# Side-chain substitutions in a minibinder for a Lactiplantibacillus DUF1694 protein

A phenylalanine on a β-strand marks the binding site on the target, a DUF1694 domain-containing protein from Lactiplantibacillus. An 89-residue minibinder is modelled against this strand and the neighbouring helices. All structures and effects described here are computed predictions, and real binding may differ.

Target sequence: MQGKRPDLDQRIQNAVFGLPLVRPDEQHRCLGTFYERIELRISFAEALKYNCSGVLQRLLKENSKYQLLINGQLDMDIMGQYIQSAKQNGVLFAIRNSQYYRADSNSAAVILCADHALNRDTVDVLERYPQLNKDV

Starting binder: EEKGIDEYEIHQKSSGESAIEIEVDYENYIYIFVEVGGFIIRKKFKYKKFDPEDVFKEMIKKLKKYGGDDDDIIFKLLLILRLLEKIKN

Predicted complex (target, then binder):
Amino acid sequence: MQGKRPDLDQRIQNAVFGLPLVRPDEQHRCLGTFYERIELRISFAEALKYNCSGVLQRLLKENSKYQLLINGQLDMDIMGQYIQSAKQNGVLFAIRNSQYYRADSNSAAVILCADHALNRDTVDVLERYPQLNKDV
Amino acid sequence: EEKGIDEYEIHQKSSGESAIEIEVDYENYIYIFVEVGGFIIRKKFKYKKFDPEDVFKEMIKKLKKYGGDDDDIIFKLLLILRLLEKIKN
């Protein structure tokens, strides 16, 4: 819960023993995390159309206390690019696949987050880095 | 943590819920959680020097002890194998 980010075992035990998610609708939209913890959000459409790995690597170089969340329904080759980014920077990552993690074009494909609230005004990758639109 | 697959069979009244989560802490561990077909499998092992096929075979073997080797469950475990191969690569 607080202080330390709940590890995977705690999340699983909560689901198994009937303990509810704190904010299930929000956590379903955010690959298990909370919106206020998000540094960067990449939708499926954005992941398919743009190469966001460079932006991600710059953020990871500046702060290594993130976790990268990857929707397991993402294309394997695209997913591999994000896995490599996390590995190269020693960043904890998780691949999550569930009936609650939607894979529509505007659904979250990749989320970079902290274990505490960041309260970023803007988390969408294109909104924060509009130059990606020109690089296509 | 060298613990193998959790042997808990947890009764699920769930309406066909399924979930896969693979968490990787580079240089430390890989954690696998699978919920499928009324079974929950948990496995945690060291990231270094794992073999995706060995992990897959172990999970299949343990599921067979609980009668959980139908096609839908095996398909989910094959997806985990593909993910582990991508993680190792």

Binder residues Ile20, Ile22 and Val24 form backbone hydrogen bonds with target Asn97, Ile95 and Phe93, pairing the two strands. The binder's second helix adds Leu83, Lys86 and Ile87 to the interface. Each mutant carries a substitution in the binder and is compared with the template, the best design up to that point.

## The binder's sheet

Ile40→Gln replaces a residue of the fourth strand that only grazes target Val16. The mutant ranks about level with the template, which is kept. Glutamine lightly touches target Val16 and Phe17, and binder Glu21 now meets target Ile12. Such a marginal position apparently tolerates a polar side chain.

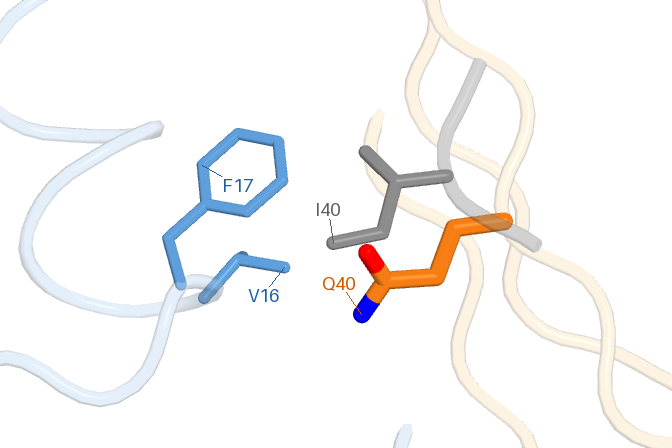
Ile40→Gln beside target Val16 and Phe17, with the old side chain gray, the new one orange and target residues blue. These views use one predicted model apiece and draw its polar contacts as dashes; some don't hold up in repeat predictions, and the text doesn't count them.

Val24→Ser alters the residue that both packs against target Phe93 and pairs with its backbone. Binding is predicted to be far weaker. Serine still touches the ring, but the backbone hydrogen bond is lost and the binder shifts. Being small, polar and less suited to strands than valine, serine probably fails to hold the pairing.

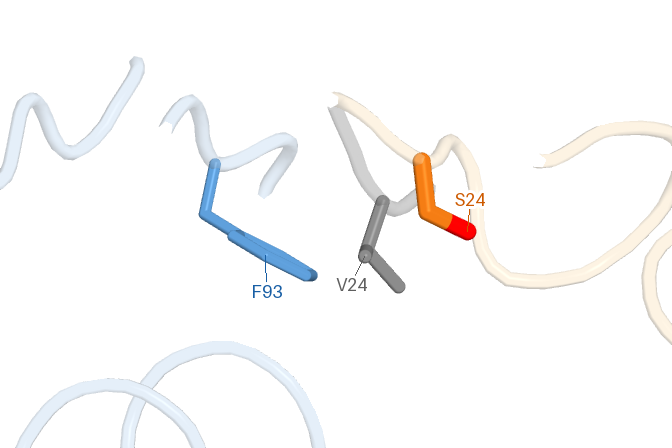
Val24→Ser with target Phe93.

Ile40→Trp puts a large aromatic ring where isoleucine skims target Val16. This mutant ranks worse. Tryptophan rests on target Val16 and Phe17, and the binder moves, gaining hydrogen bonds to target Asn97 and Ser98. Since the smaller glutamine is tolerated, bulk may be forcing a less favorable placement despite the added contacts.

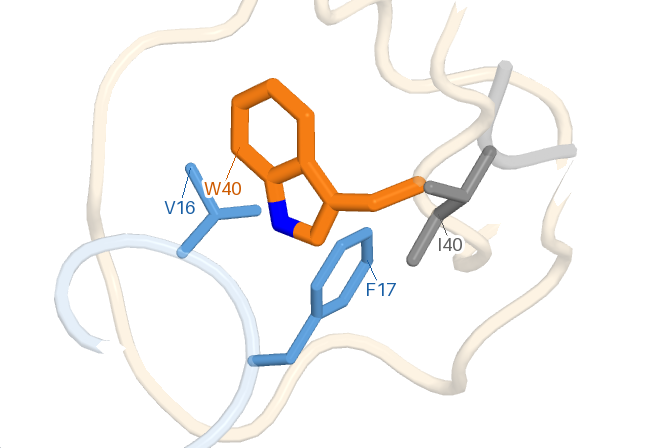
Ile40→Trp with target Val16 and Phe17.

## The second helix near target Asn97

Leu79→Glu changes a helix residue in faint contact with target Met76 and Asn97. The substitution is predicted to strengthen binding, and the mutant becomes the template. Glutamate hydrogen-bonds to Asn97, while binder Ala19 settles against target Ser98. A carboxylate can accept a hydrogen bond from the asparagine amide, which likely suits this spot better than a loosely placed leucine.

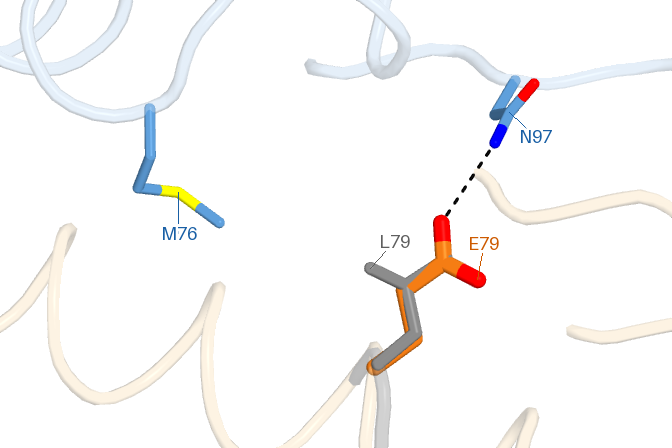
Leu79→Glu with target Met76 and Asn97.

## The paired strand and the loop after it

Asp25→Asn removes the charge from a residue lying against target Leu92. The mutant is predicted to bind more weakly. Asparagine keeps the same contact, so the contacts leave the decline unexplained.

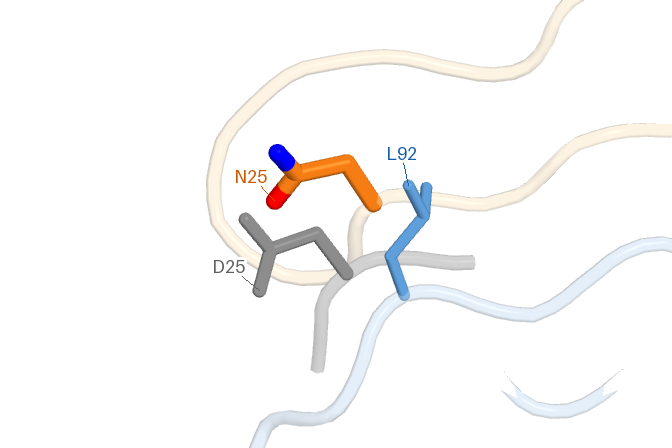
Asp25→Asn with target Leu92.

Asp25→Val offers the same target Leu92 a hydrophobic neighbour in place of aspartate. It ranks worse than the template. Valine touches Leu92, but the binder shifts: its Glu79 trades the bond to target Asn97 for contact with Met76, and its Leu83 leaves target Ile95. Both replacements of Asp25 remove a negative charge, which may matter even though no salt bridge to the target is seen.

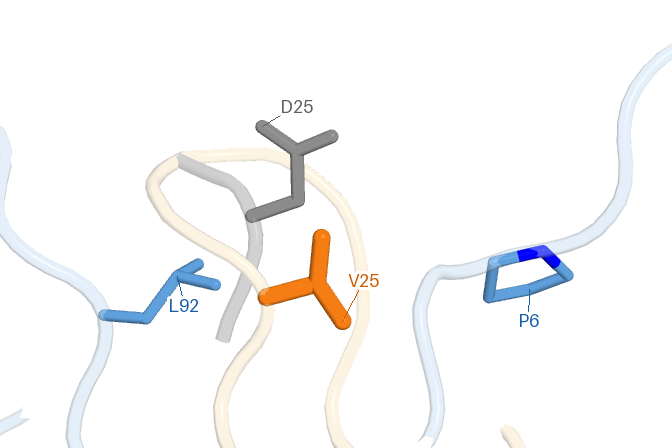
Asp25→Val, with the old binder laid onto the new pose, near target Pro6 and Leu92.

Val24→Phe enlarges the side chain that sits on target Phe93 within the strand pairing. The change is predicted to diminish binding. The backbone bond and ring contact survive, yet the binder is displaced, its Glu23 and Asp25 leaving target Leu92 and its Tyr26 leaving target Lys87. Together with the serine result, this suggests that the position needs a compact hydrophobic residue.

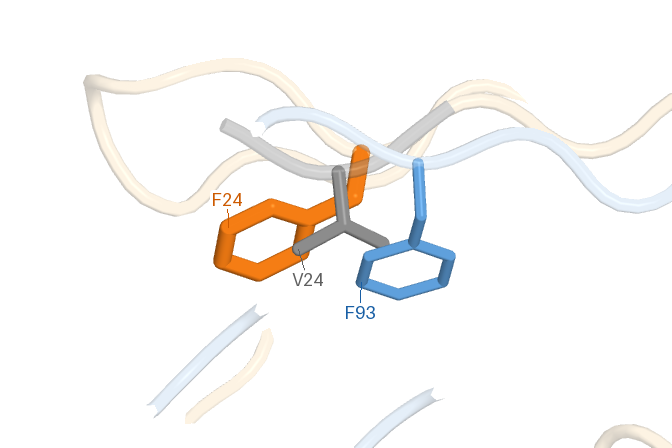
Val24→Phe with target Phe93.

Glu21→Lys reverses the charge of a residue that lies along target Arg96 and forms a salt bridge with it. The mutant ranks far worse. Lysine touches target Phe17 and Arg96, bringing two positive charges together, and repulsion is the likely cause. The binder moves, and although its Glu23 takes over the salt bridge, its Glu17 loses a hydrogen bond to target Tyr100.

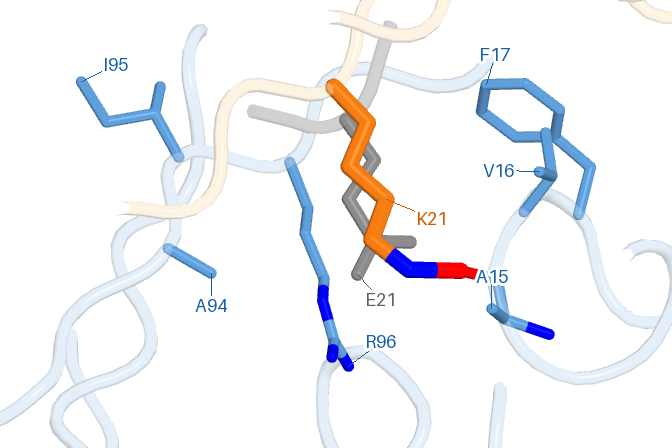
Glu21→Lys with target Arg96 and nearby residues, including Phe17 and Ile95.

Tyr26→Pro affects the loop just past the paired strand, where tyrosine leans on target Lys87. This mutant is predicted to bind more tightly and becomes the template, carrying Glu79 with it. Proline nestles against target Lys87, Gly90, Val91 and Phe93, while binder Asp25 lets go of target Leu92. The small ring probably fits this largely nonpolar corner more closely and may also stiffen the loop.

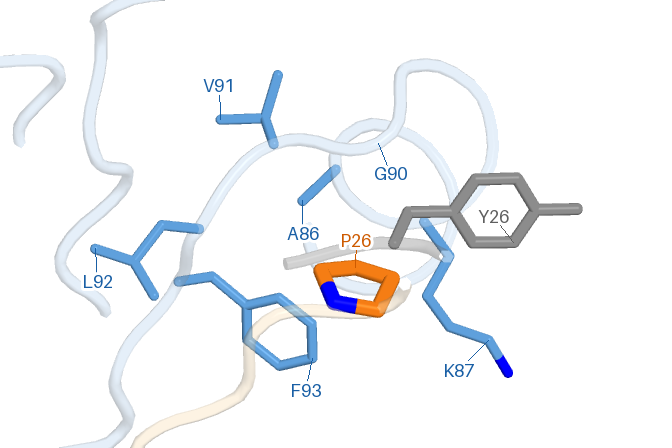
Tyr26→Pro among target Ala86, Lys87, Gly90, Val91, Leu92 and Phe93.

## Along the second helix

Ile80→Phe enlarges a residue with no lasting target contact. Predicted binding is essentially unchanged, and the template stays. Phenylalanine does not engage the target either. Elsewhere, binder Asp25 regains target Leu92, binder Asn89 bonds to target Gln84, and the Glu21 salt bridge to target Arg96 lapses. That lapse hints that Lys21 suffers from more than a missing salt bridge.

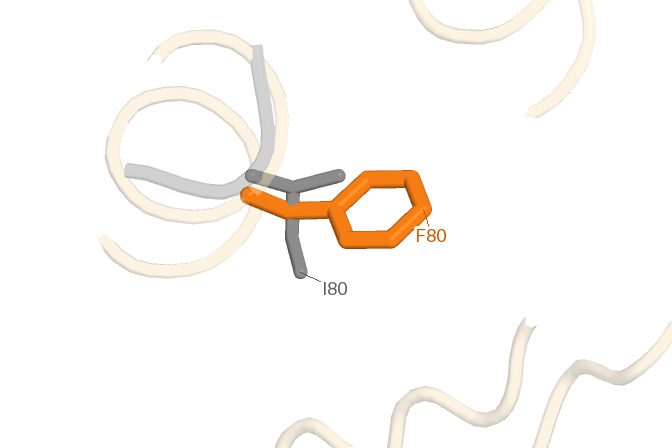
Ile80→Phe, with no target residue close enough to be drawn.

Ile87→Leu reshapes a side chain packed against target Phe93 and Ile95, at a residue whose backbone bonds to target Lys87. The substitution is predicted to weaken binding. Leucine retains these contacts and adds target Ile83, and binder Tyr47 reaches target Lys87. No lost contact accounts for the result, though isoleucine's branching may fit this patch better.

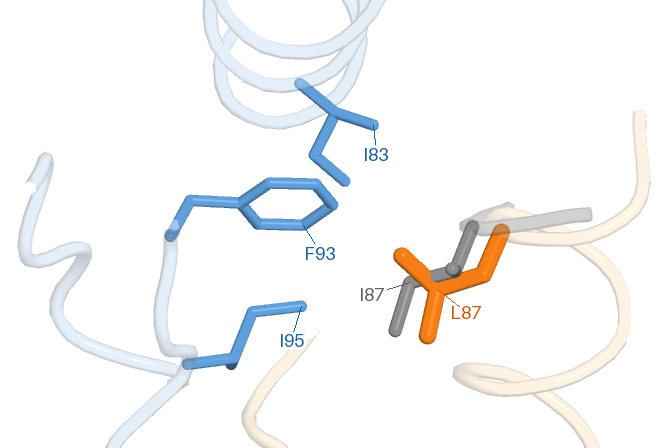
Ile87→Leu with target Ile83, Phe93 and Ile95.

## Strand and loop side chains across the interface

Tyr29→Asn shortens a third-strand residue that just brushes target Leu92. The mutant ranks worse. Asparagine makes no consistent target contact, and the binder shifts: its Pro26 slides from target Lys87 and Val91 onto Leu92, and its Glu17 loses the bond to target Tyr100. The tyrosine may therefore help position the neighbouring loop.

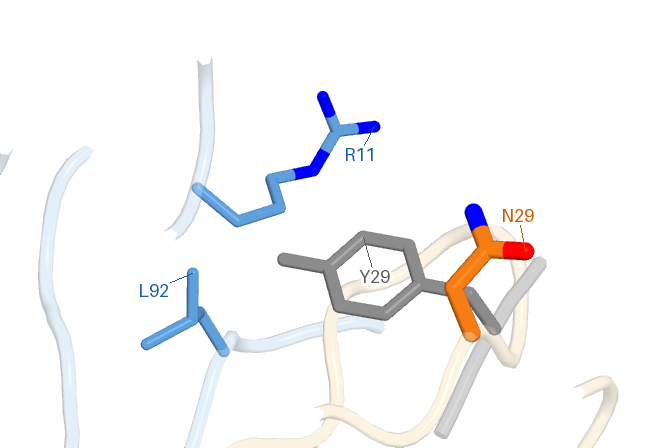
Tyr29→Asn near target Arg11 and Leu92.

Ile22→Val trims a residue whose backbone pairs with target Ile95. The ranking holds steady, so the template is retained. The pairing persists, presumably because valine also favors strands, although binder Leu83 loses touch with target Met76 and Met79.

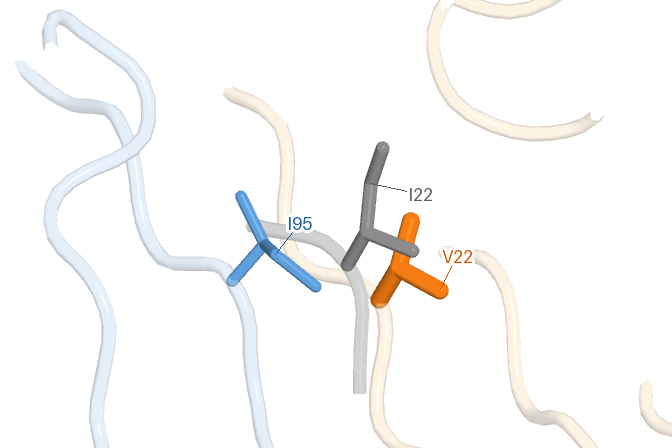
Ile22→Val with target Ile95.

His11→Met changes a first-strand residue that has no regular contact with the target. The mutant ranks alongside the template and is not carried forward. Methionine reaches target Val16, but this peripheral contact seems to add little.

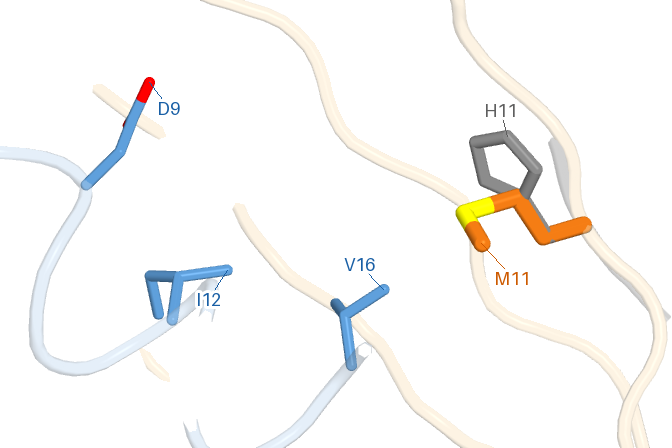
His11→Met near target Asp9, Ile12 and Val16.

Glu27→Tyr replaces a loop residue in slight contact with target Gly90. Predicted binding stays about the same, as does the template. Tyrosine lies against Gly90, which has no side chain and probably offers the ring little surface to bury.

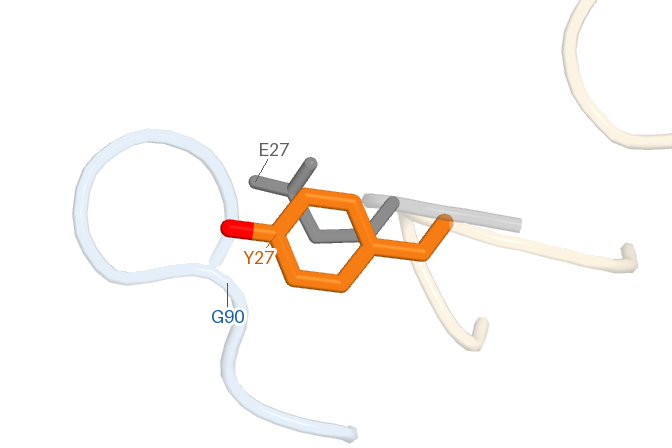
Glu27→Tyr with target Gly90.

Phe33→Arg introduces a charge on the third strand, where phenylalanine grazes target Val16. The ranking is little changed, and the template stands. Arginine skims target Phe17, binder Glu17 gains a hydrogen bond to target Gln99, and binder Glu21 no longer packs against target Arg96. These changes may offset one another.

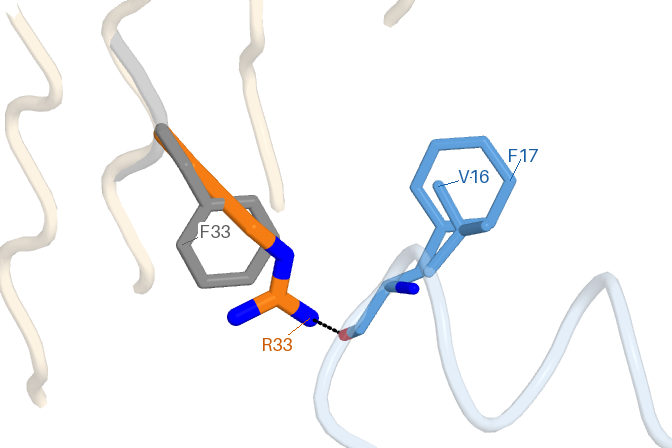
Phe33→Arg with target Val16 and Phe17.

## The assembled interface

The best design is Leu79→Glu + Tyr26→Pro. It ranks far better than the starting binder, and its interface is predicted with confidence.

Final binder: EEKGIDEYEIHQKSSGESAIEIEVDPENYIYIFVEVGGFIIRKKFKYKKFDPEDVFKEMIKKLKKYGGDDDDIIFKLLEILRLLEKIKN

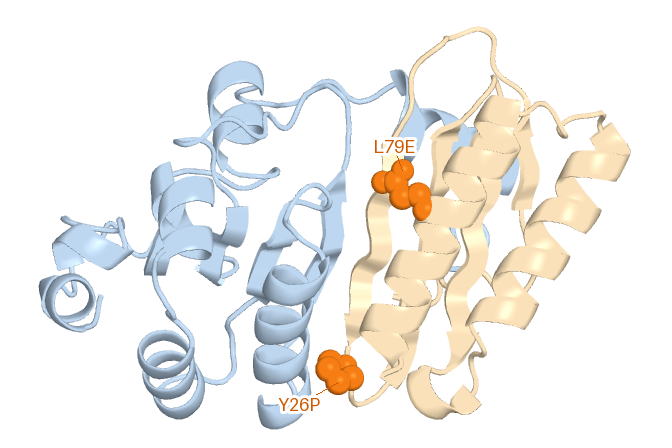
The final complex, with the target pale blue, the binder pale orange and the side chains that differ from the start as orange spheres.

The predictions favor a binder strand that pairs through positions 20, 22 and 24 with target Asn97, Ile95 and Phe93. Along it, they favor valine at 24, isoleucine or valine at 22, glutamate at 21 opposite target Arg96, and aspartate at 25. Proline at 26 suits the corner formed by target Lys87, Gly90, Val91 and Phe93, with tyrosine kept at 29.

On the binder's helix, the preferred residues are glutamate at 79, to hydrogen-bond with target Asn97, and isoleucine at 87, against target Phe93 and Ile95. Binder Leu83 covers target Met76, Met79 and Ile95, and binder Lys86 forms a salt bridge with target Asp77, though neither is varied here.

The predictions disfavor a positive charge at binder position 21, a small polar or bulky residue at 24, loss of the acid at 25, asparagine at 29, tryptophan at 40 and leucine at 87. Added contacts near target Val16 and Phe17 bring no predicted gain.